A binder for this S26 family signal peptidase from an Actinomycetota bacterium faces a mixed chemical problem. The site offers greasy side chains that can be buried, strand backbones that can take hydrogen bonds, and charged groups that need water or a partner. Here a 63-residue minibinder meets it with both helix and strand. All structures and changes in binding described here are computed, and none is measured.

Target: MLPRSFKLRRFVVADRSMEPALVGGQAVIATRRGTAEPGQIRIFEHPLRPGFWLIKRVERIPETGRMWVLSDNRSLSTTDSRELGTVPIDGSYRVLCALPTWLVRIDSAPERP

Starting binder, the first working design: EKQLEELLKIAKKVAKESDDPEVGEAVAKIFERLLYRANKGKRARFVFYKNGNGPDVIEFDDQ

In silico complex, binder last:
Amino acid sequence: MLPRSFKLRRFVVADRSMEPALVGGQAVIATRRGTAEPGQIRIFEHPLRPGFWLIKRVERIPETGRMWVLSDNRSLSTTDSRELGTVPIDGSYRVLCALPTWLVRIDSAPERP
Amino acid sequence: EKQLEELLKIAKKVAKESDDPEVGEAVAKIFERLLYRANKGKRARFVFYKNGNGPDVIEFDDQ
Repeated sequence: MLPRSFKLRRFVVADRSMEPALVGGQAVIATRRGTAEPGQIRIFEHPLRPGFWLIKRVERIPETGRMWVLSDNRSLSTTDSRELGTVPIDGSYRVLCALPTWLVRIDSAPERP
Repeated sequence: EKQLEELLKIAKKVAKESDDPEVGEAVAKIFERLLYRANKGKRARFVFYKNGNGPDVIEFDDQ
């Protein structure tokens, strides 16, 4: 039986916090497989807002099981470890690649119900 | 033809960068499924909401 981390997951980046590496509206493939390392882009659940996922770059791993993450777009004041402190690695996803735009259709919805 | 080559190149790059061939194989399988569906006119549809409070990452489960 394959571990759950073997499955790949798809996300859509919703904002500009990871520019220029990732732009808003870009779909990515991510995995829970492997270890967290500095330099990775990872997607994790906001520790205080269930169902709200963030995407940031790992700056360092100051202790086992937790990571210090920052937005790549330094011109924006966005939620990252400067506000959250360290965040758990468990349950996070490493971004592997962006999906080619011709392969998927990405729509915006007018409002969240 | 060329679309398949592009996808395989990306999958090989992911495998090399991850230093894990199982990850590359999994990416290739996703690409095969997405390409198969696209060739039948059923490209995966992703939806995100612009008017949320702060950044969201929206999942789309392909059917």

## Candidate 1

Looking at E6->D, the predicted verdict on binding is neutral. In the binder's first helix, E6 hydrogen-bonds to target W102 and rests against it. Aspartate keeps the charge with less reach, but its contacts are unknown because this candidate cannot be placed reliably. The change is not kept.

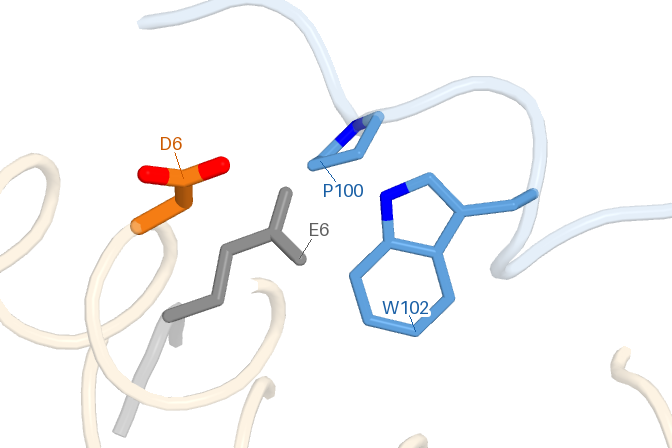
E6->D near target P100 and W102, with the old side chain gray, the new one orange and target residues blue. Here and below, any dashes link polar atoms that lie close in one sampled model; the description keeps to bonds found in a majority of the models.

## Candidate 2

For E17->Q with F46->I, predicted affinity is flat. Binder position 17, in the first helix, only grazes the target either way. F46, in the first strand, lies against target R10, V12, A27, V104 and I106. Isoleucine loses that packing, and the binder shifts, its backbone bonding to target L103 and R105 instead of R105 and D107. New contacts from binder R45 may compensate. Neither change is kept.

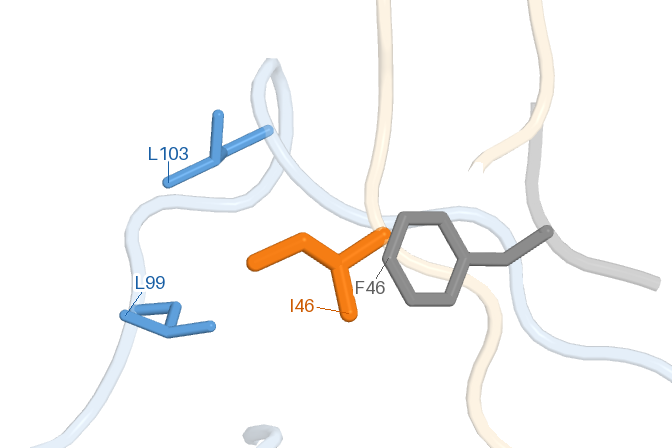
F46->I near target L99 and L103, with the old binder laid onto the new pose.

## Candidate 3

Swap in L35->P and D56->F, and the binder is predicted to end up weaker. L35, in the second helix, leans on target W102, while loop residue D56 just brushes target V12. No trustworthy pose emerges. Proline may disrupt the helix, but the changes cannot be separated, and both are dropped.

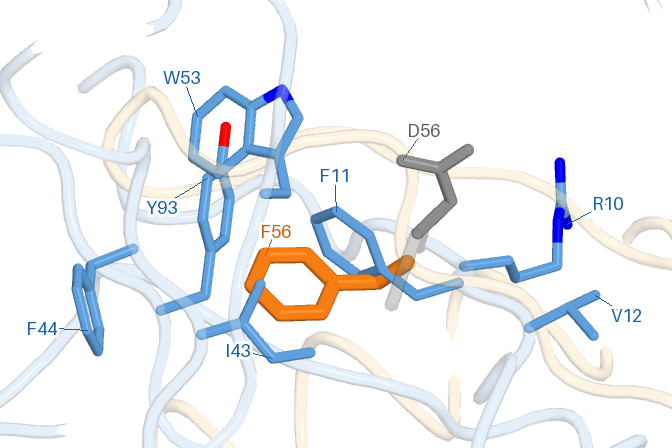
D56->F laid onto the earlier pose, near target V12, I43 and W53.

## Candidate 4

With L7->V and F46->I in place, the binder is expected to match the working design. L7, in the first helix, covers target P100, W102 and L103, whereas the shorter valine reaches only W102. Position 46 again loses its packing as the binder shifts, and the salt bridge from binder R45 to target D107 disappears. The contacts do not explain the tie, and neither change is kept.

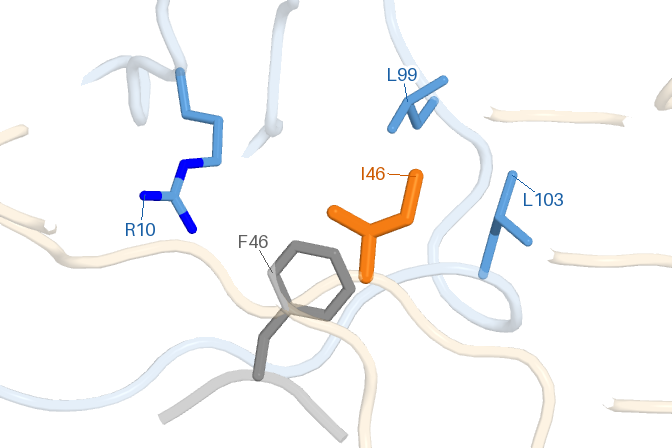
F46->I near target R10, L99 and L103, with the old binder laid onto the new pose.

## Candidate 5

Q3->F makes predicted binding weaker. Q3 sits near the start of the binder's first helix, against target W102. An aromatic ring could in principle stack there, but the model gives no dependable pose, so the cause is unclear. Q3 stays.

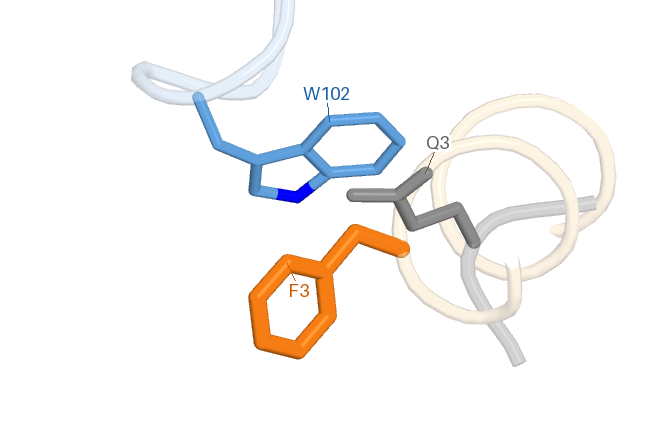
Q3->F laid onto the earlier pose, beside target W102.

## Candidate 6

If I10->M is tested, it is predicted to come out level with the working design. I10, in the binder's first helix, fits against target C97 and P100. The more flexible methionine only skims target C97 and A98, suggesting some tolerance for looser packing here. I10 stays.

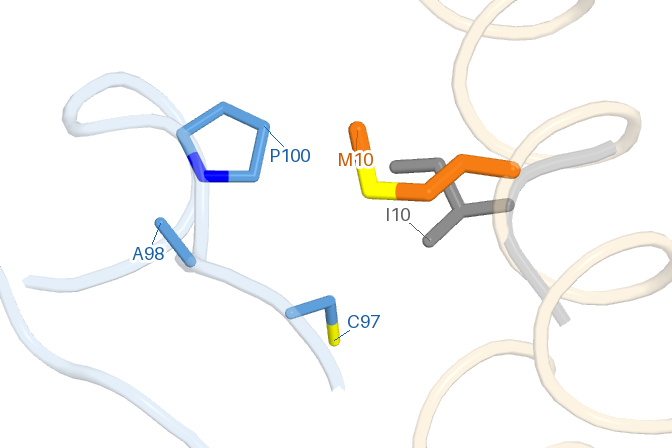
I10->M near target C97, A98 and P100.

## Candidate 7

Looking at Q3->L with V14->E, the computed verdict is unfavorable. Both lie in the binder's first helix, Q3 against target W102 and V14 against target L96 and C97. The new pose is uncertain. A charge on that nonpolar patch could be costly, but so could replacing Q3. Both changes are dropped.

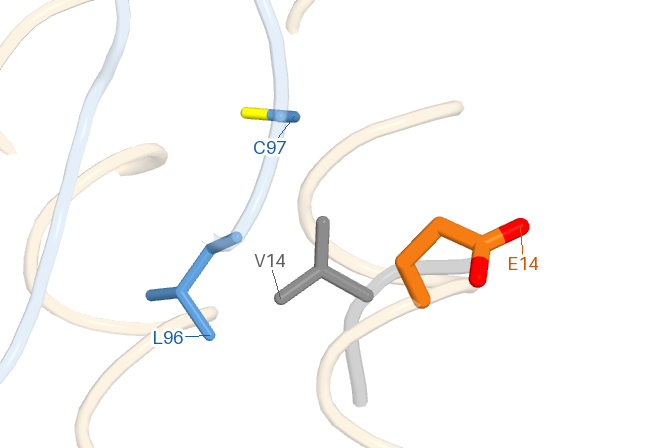
V14->E laid onto the earlier pose, near target L96 and C97.

## Candidate 8

For F48->L, predicted affinity is up. In the binder's first strand, F48 contacts target V12 and S108, with backbone bonds to D107 and A109. Leucine instead nestles against target A14 and I106, while binder V27 gains target I29 and binder I30 gains target R10. The smaller side chain may let the surfaces settle together better. This becomes the working design.

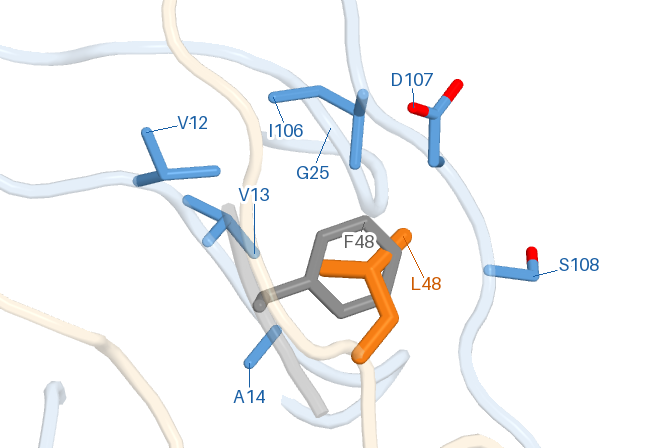
F48->L among target V12, A14, I106 and S108.

## Candidate 9

Swap in P55->Q, and the model predicts a weaker binder. P55 lies in the loop before the binder's second strand and touches target F52, as glutamine also does. However, binder L48 loses its packing on target A14, and binder D56 loses its backbone bond to the same residue. Proline's rigid ring may hold this loop in position. P55 stays.

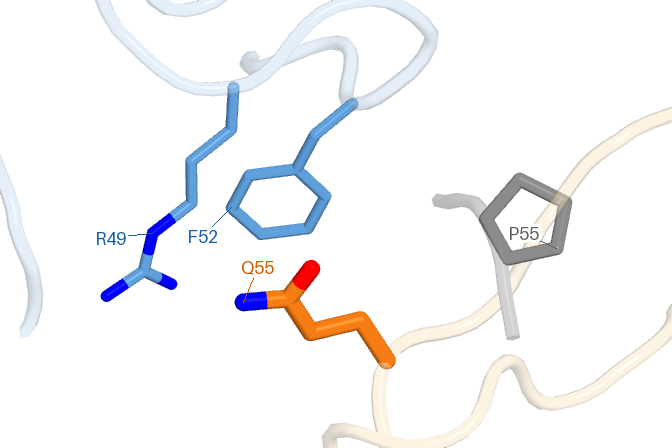
P55->Q near target R49 and F52, with the old binder laid onto the new pose.

## Candidate 10

With R33->Q and G54->F in place, the binder is predicted to underperform the working design. In its second helix, glutamine removes a like-charge pairing with target R10 and touches target P3. In the loop, G54 barely reaches target F52, while phenylalanine lies against target W53. Yet binder V27 and F31 both lose target I29, which may outweigh those gains. Neither change is kept.

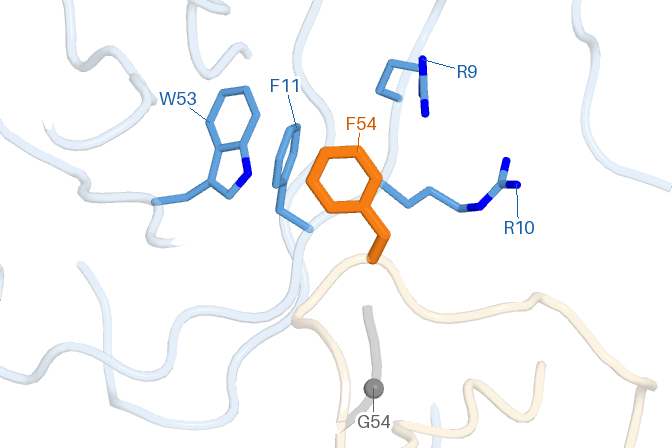
G54->F near target F11 and W53, with the old binder laid onto the new pose.

## Candidate 11

E17->D makes predicted binding no different. Binder E17 has no consistent target contact, and aspartate only brushes target R94. The position seems too peripheral to matter much, and E17 stays.

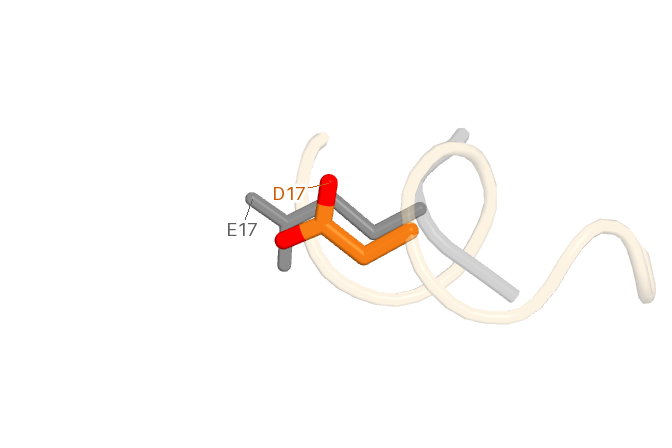
E17->D, with no target residue close enough to draw.

## Candidate 12

If P55->Q and D56->N are tested together, they are predicted to fall behind the working design. Binder D56 now makes a salt bridge with target K56 and hydrogen bonds to the backbone of target A14, W53 and I55, despite the like charge of target D15 nearby. Neutral asparagine retains only glancing contacts, and position 55 loses target F52. Since P55->Q is unfavorable alone, the share due to D56->N is unknown. Both are dropped.

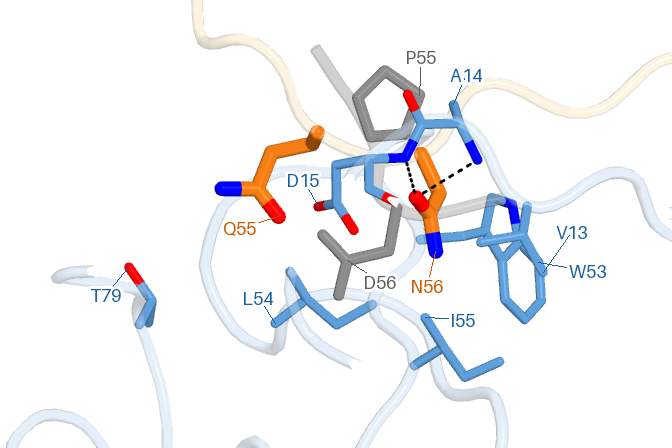
D56->N and P55->Q near target A14, D15, W53 and I55.

## Candidate 13

Looking at V57->A, the predicted verdict is unfavorable. V57, in the binder's second strand, sits among target F11, V12, V13, I43, W53 and I55. Alanine makes no lasting contact, probably because a single methyl group cannot fill this hydrophobic pocket. V57 stays.

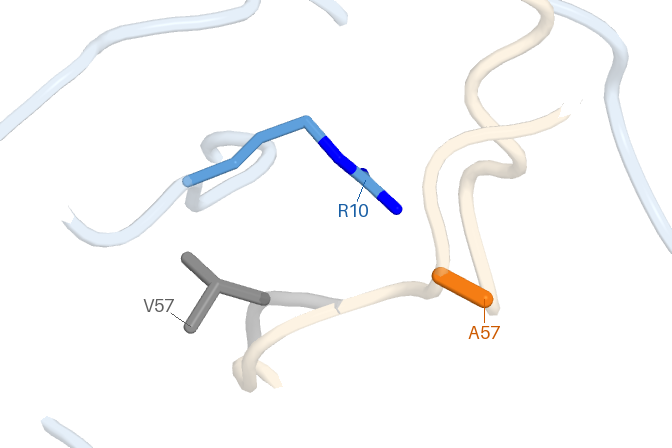
V57->A near target R10, with the old binder laid onto the new pose.

## Candidate 14

For I58->Q with F60->W, predicted affinity is sharply up. Binder position 58, in the second strand, keeps its backbone bond to target V12 and its packing on A14. Just past that strand, tryptophan preserves the contacts of F60 with target R10 and A27 but trades F11 and V12 for V104 and I106. Binder F31 and L34 also gain hydrophobic contacts. The larger ring may bridge the site better, though neither change is tested alone. Both enter the working design.

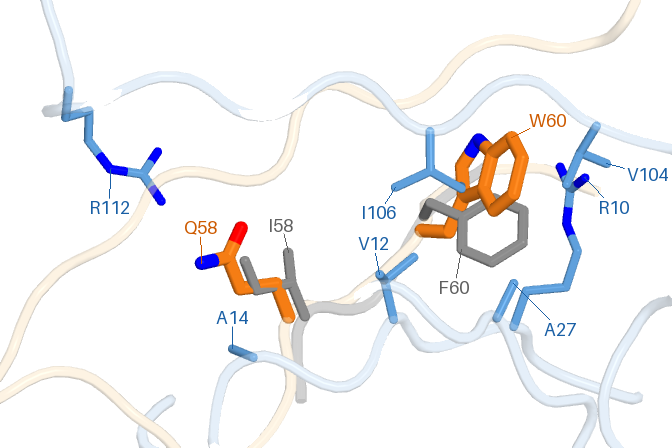
F60->W and I58->Q among target R10, V12, A14, A27, V104 and I106.

## Candidate 15

Swap in A38->Y, and the binder is expected to bind much like the working design. A38, in the second helix, scarcely touches target L103. Tyrosine reaches target W102, and binder D62 gains a salt bridge with target R10. The contacts do not explain why these additions bring no clear benefit. A38 stays.

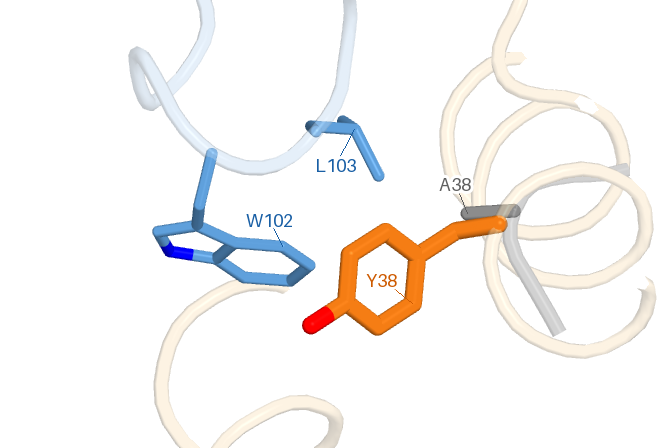
A38->Y near target W102 and L103.

## Candidate 16

With L7->V and P55->L in place, the binder is predicted to underperform the working design by a wide margin. Valine again gives up target P100 and L103, while leucine at 55 keeps target W53 but loses F52. Because L7->V is tolerated in candidate 4, losing proline is the likelier cause, although that candidate has a different background. Both changes are dropped.

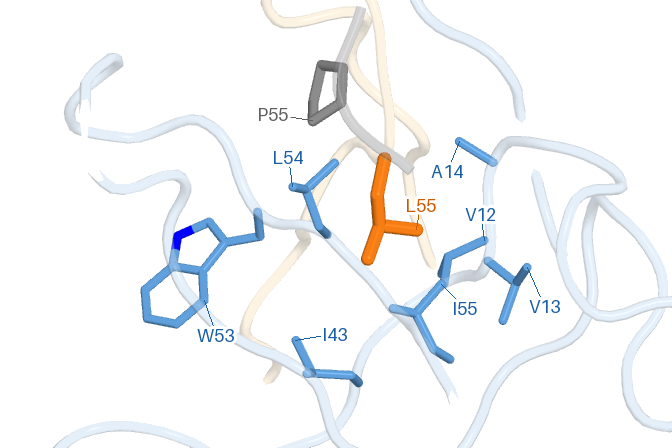
P55->L near target A14, W53 and I55.

## What the target wants

The best design is candidate 14, which carries F48->L, I58->Q and F60->W. It is predicted to bind far better than the start, with a confidently modelled interface.

Final binder: EKQLEELLKIAKKVAKESDDPEVGEAVAKIFERLLYRANKGKRARFVLYKNGNGPDVQEWDDQ

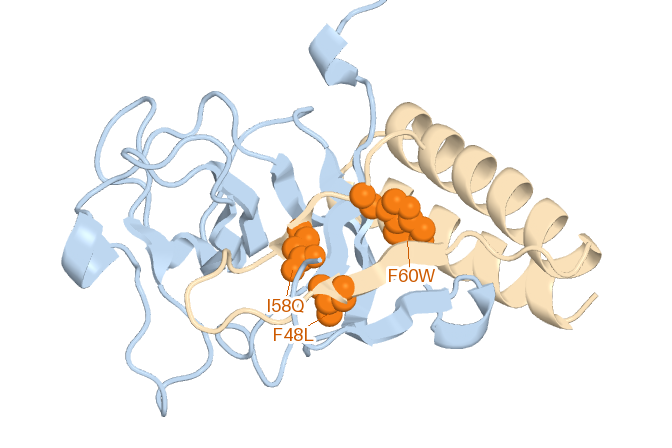
The final complex, with the target pale blue, the binder pale orange and changed side chains as orange spheres.

The predictions favor a binder whose strands hydrogen-bond to the target's backbone at R105 to A109 and at R10 to A14. On and around those strands, they favor leucine over phenylalanine at binder position 48, a pocket-filling valine at 57, and glutamine at 58 together with tryptophan at 60. The preceding loop fares best with proline at 55, beside the aspartate at 56 that pairs with target K56.

The favored helices present nonpolar side chains at binder positions 7, 10, 14, 31, 34 and 35 to the target's surface from L96 to V104. Binder positions 6, 10, 17, 38 and 46 tolerate the replacements tried, without clear gain. The predictions argue against shrinking V57, replacing P55 or putting a hydrophobic residue at position 3. Less certainly, since they come only in pairs of changes, they also discourage a charge at 14, proline at 35 and phenylalanine at 54 or 56.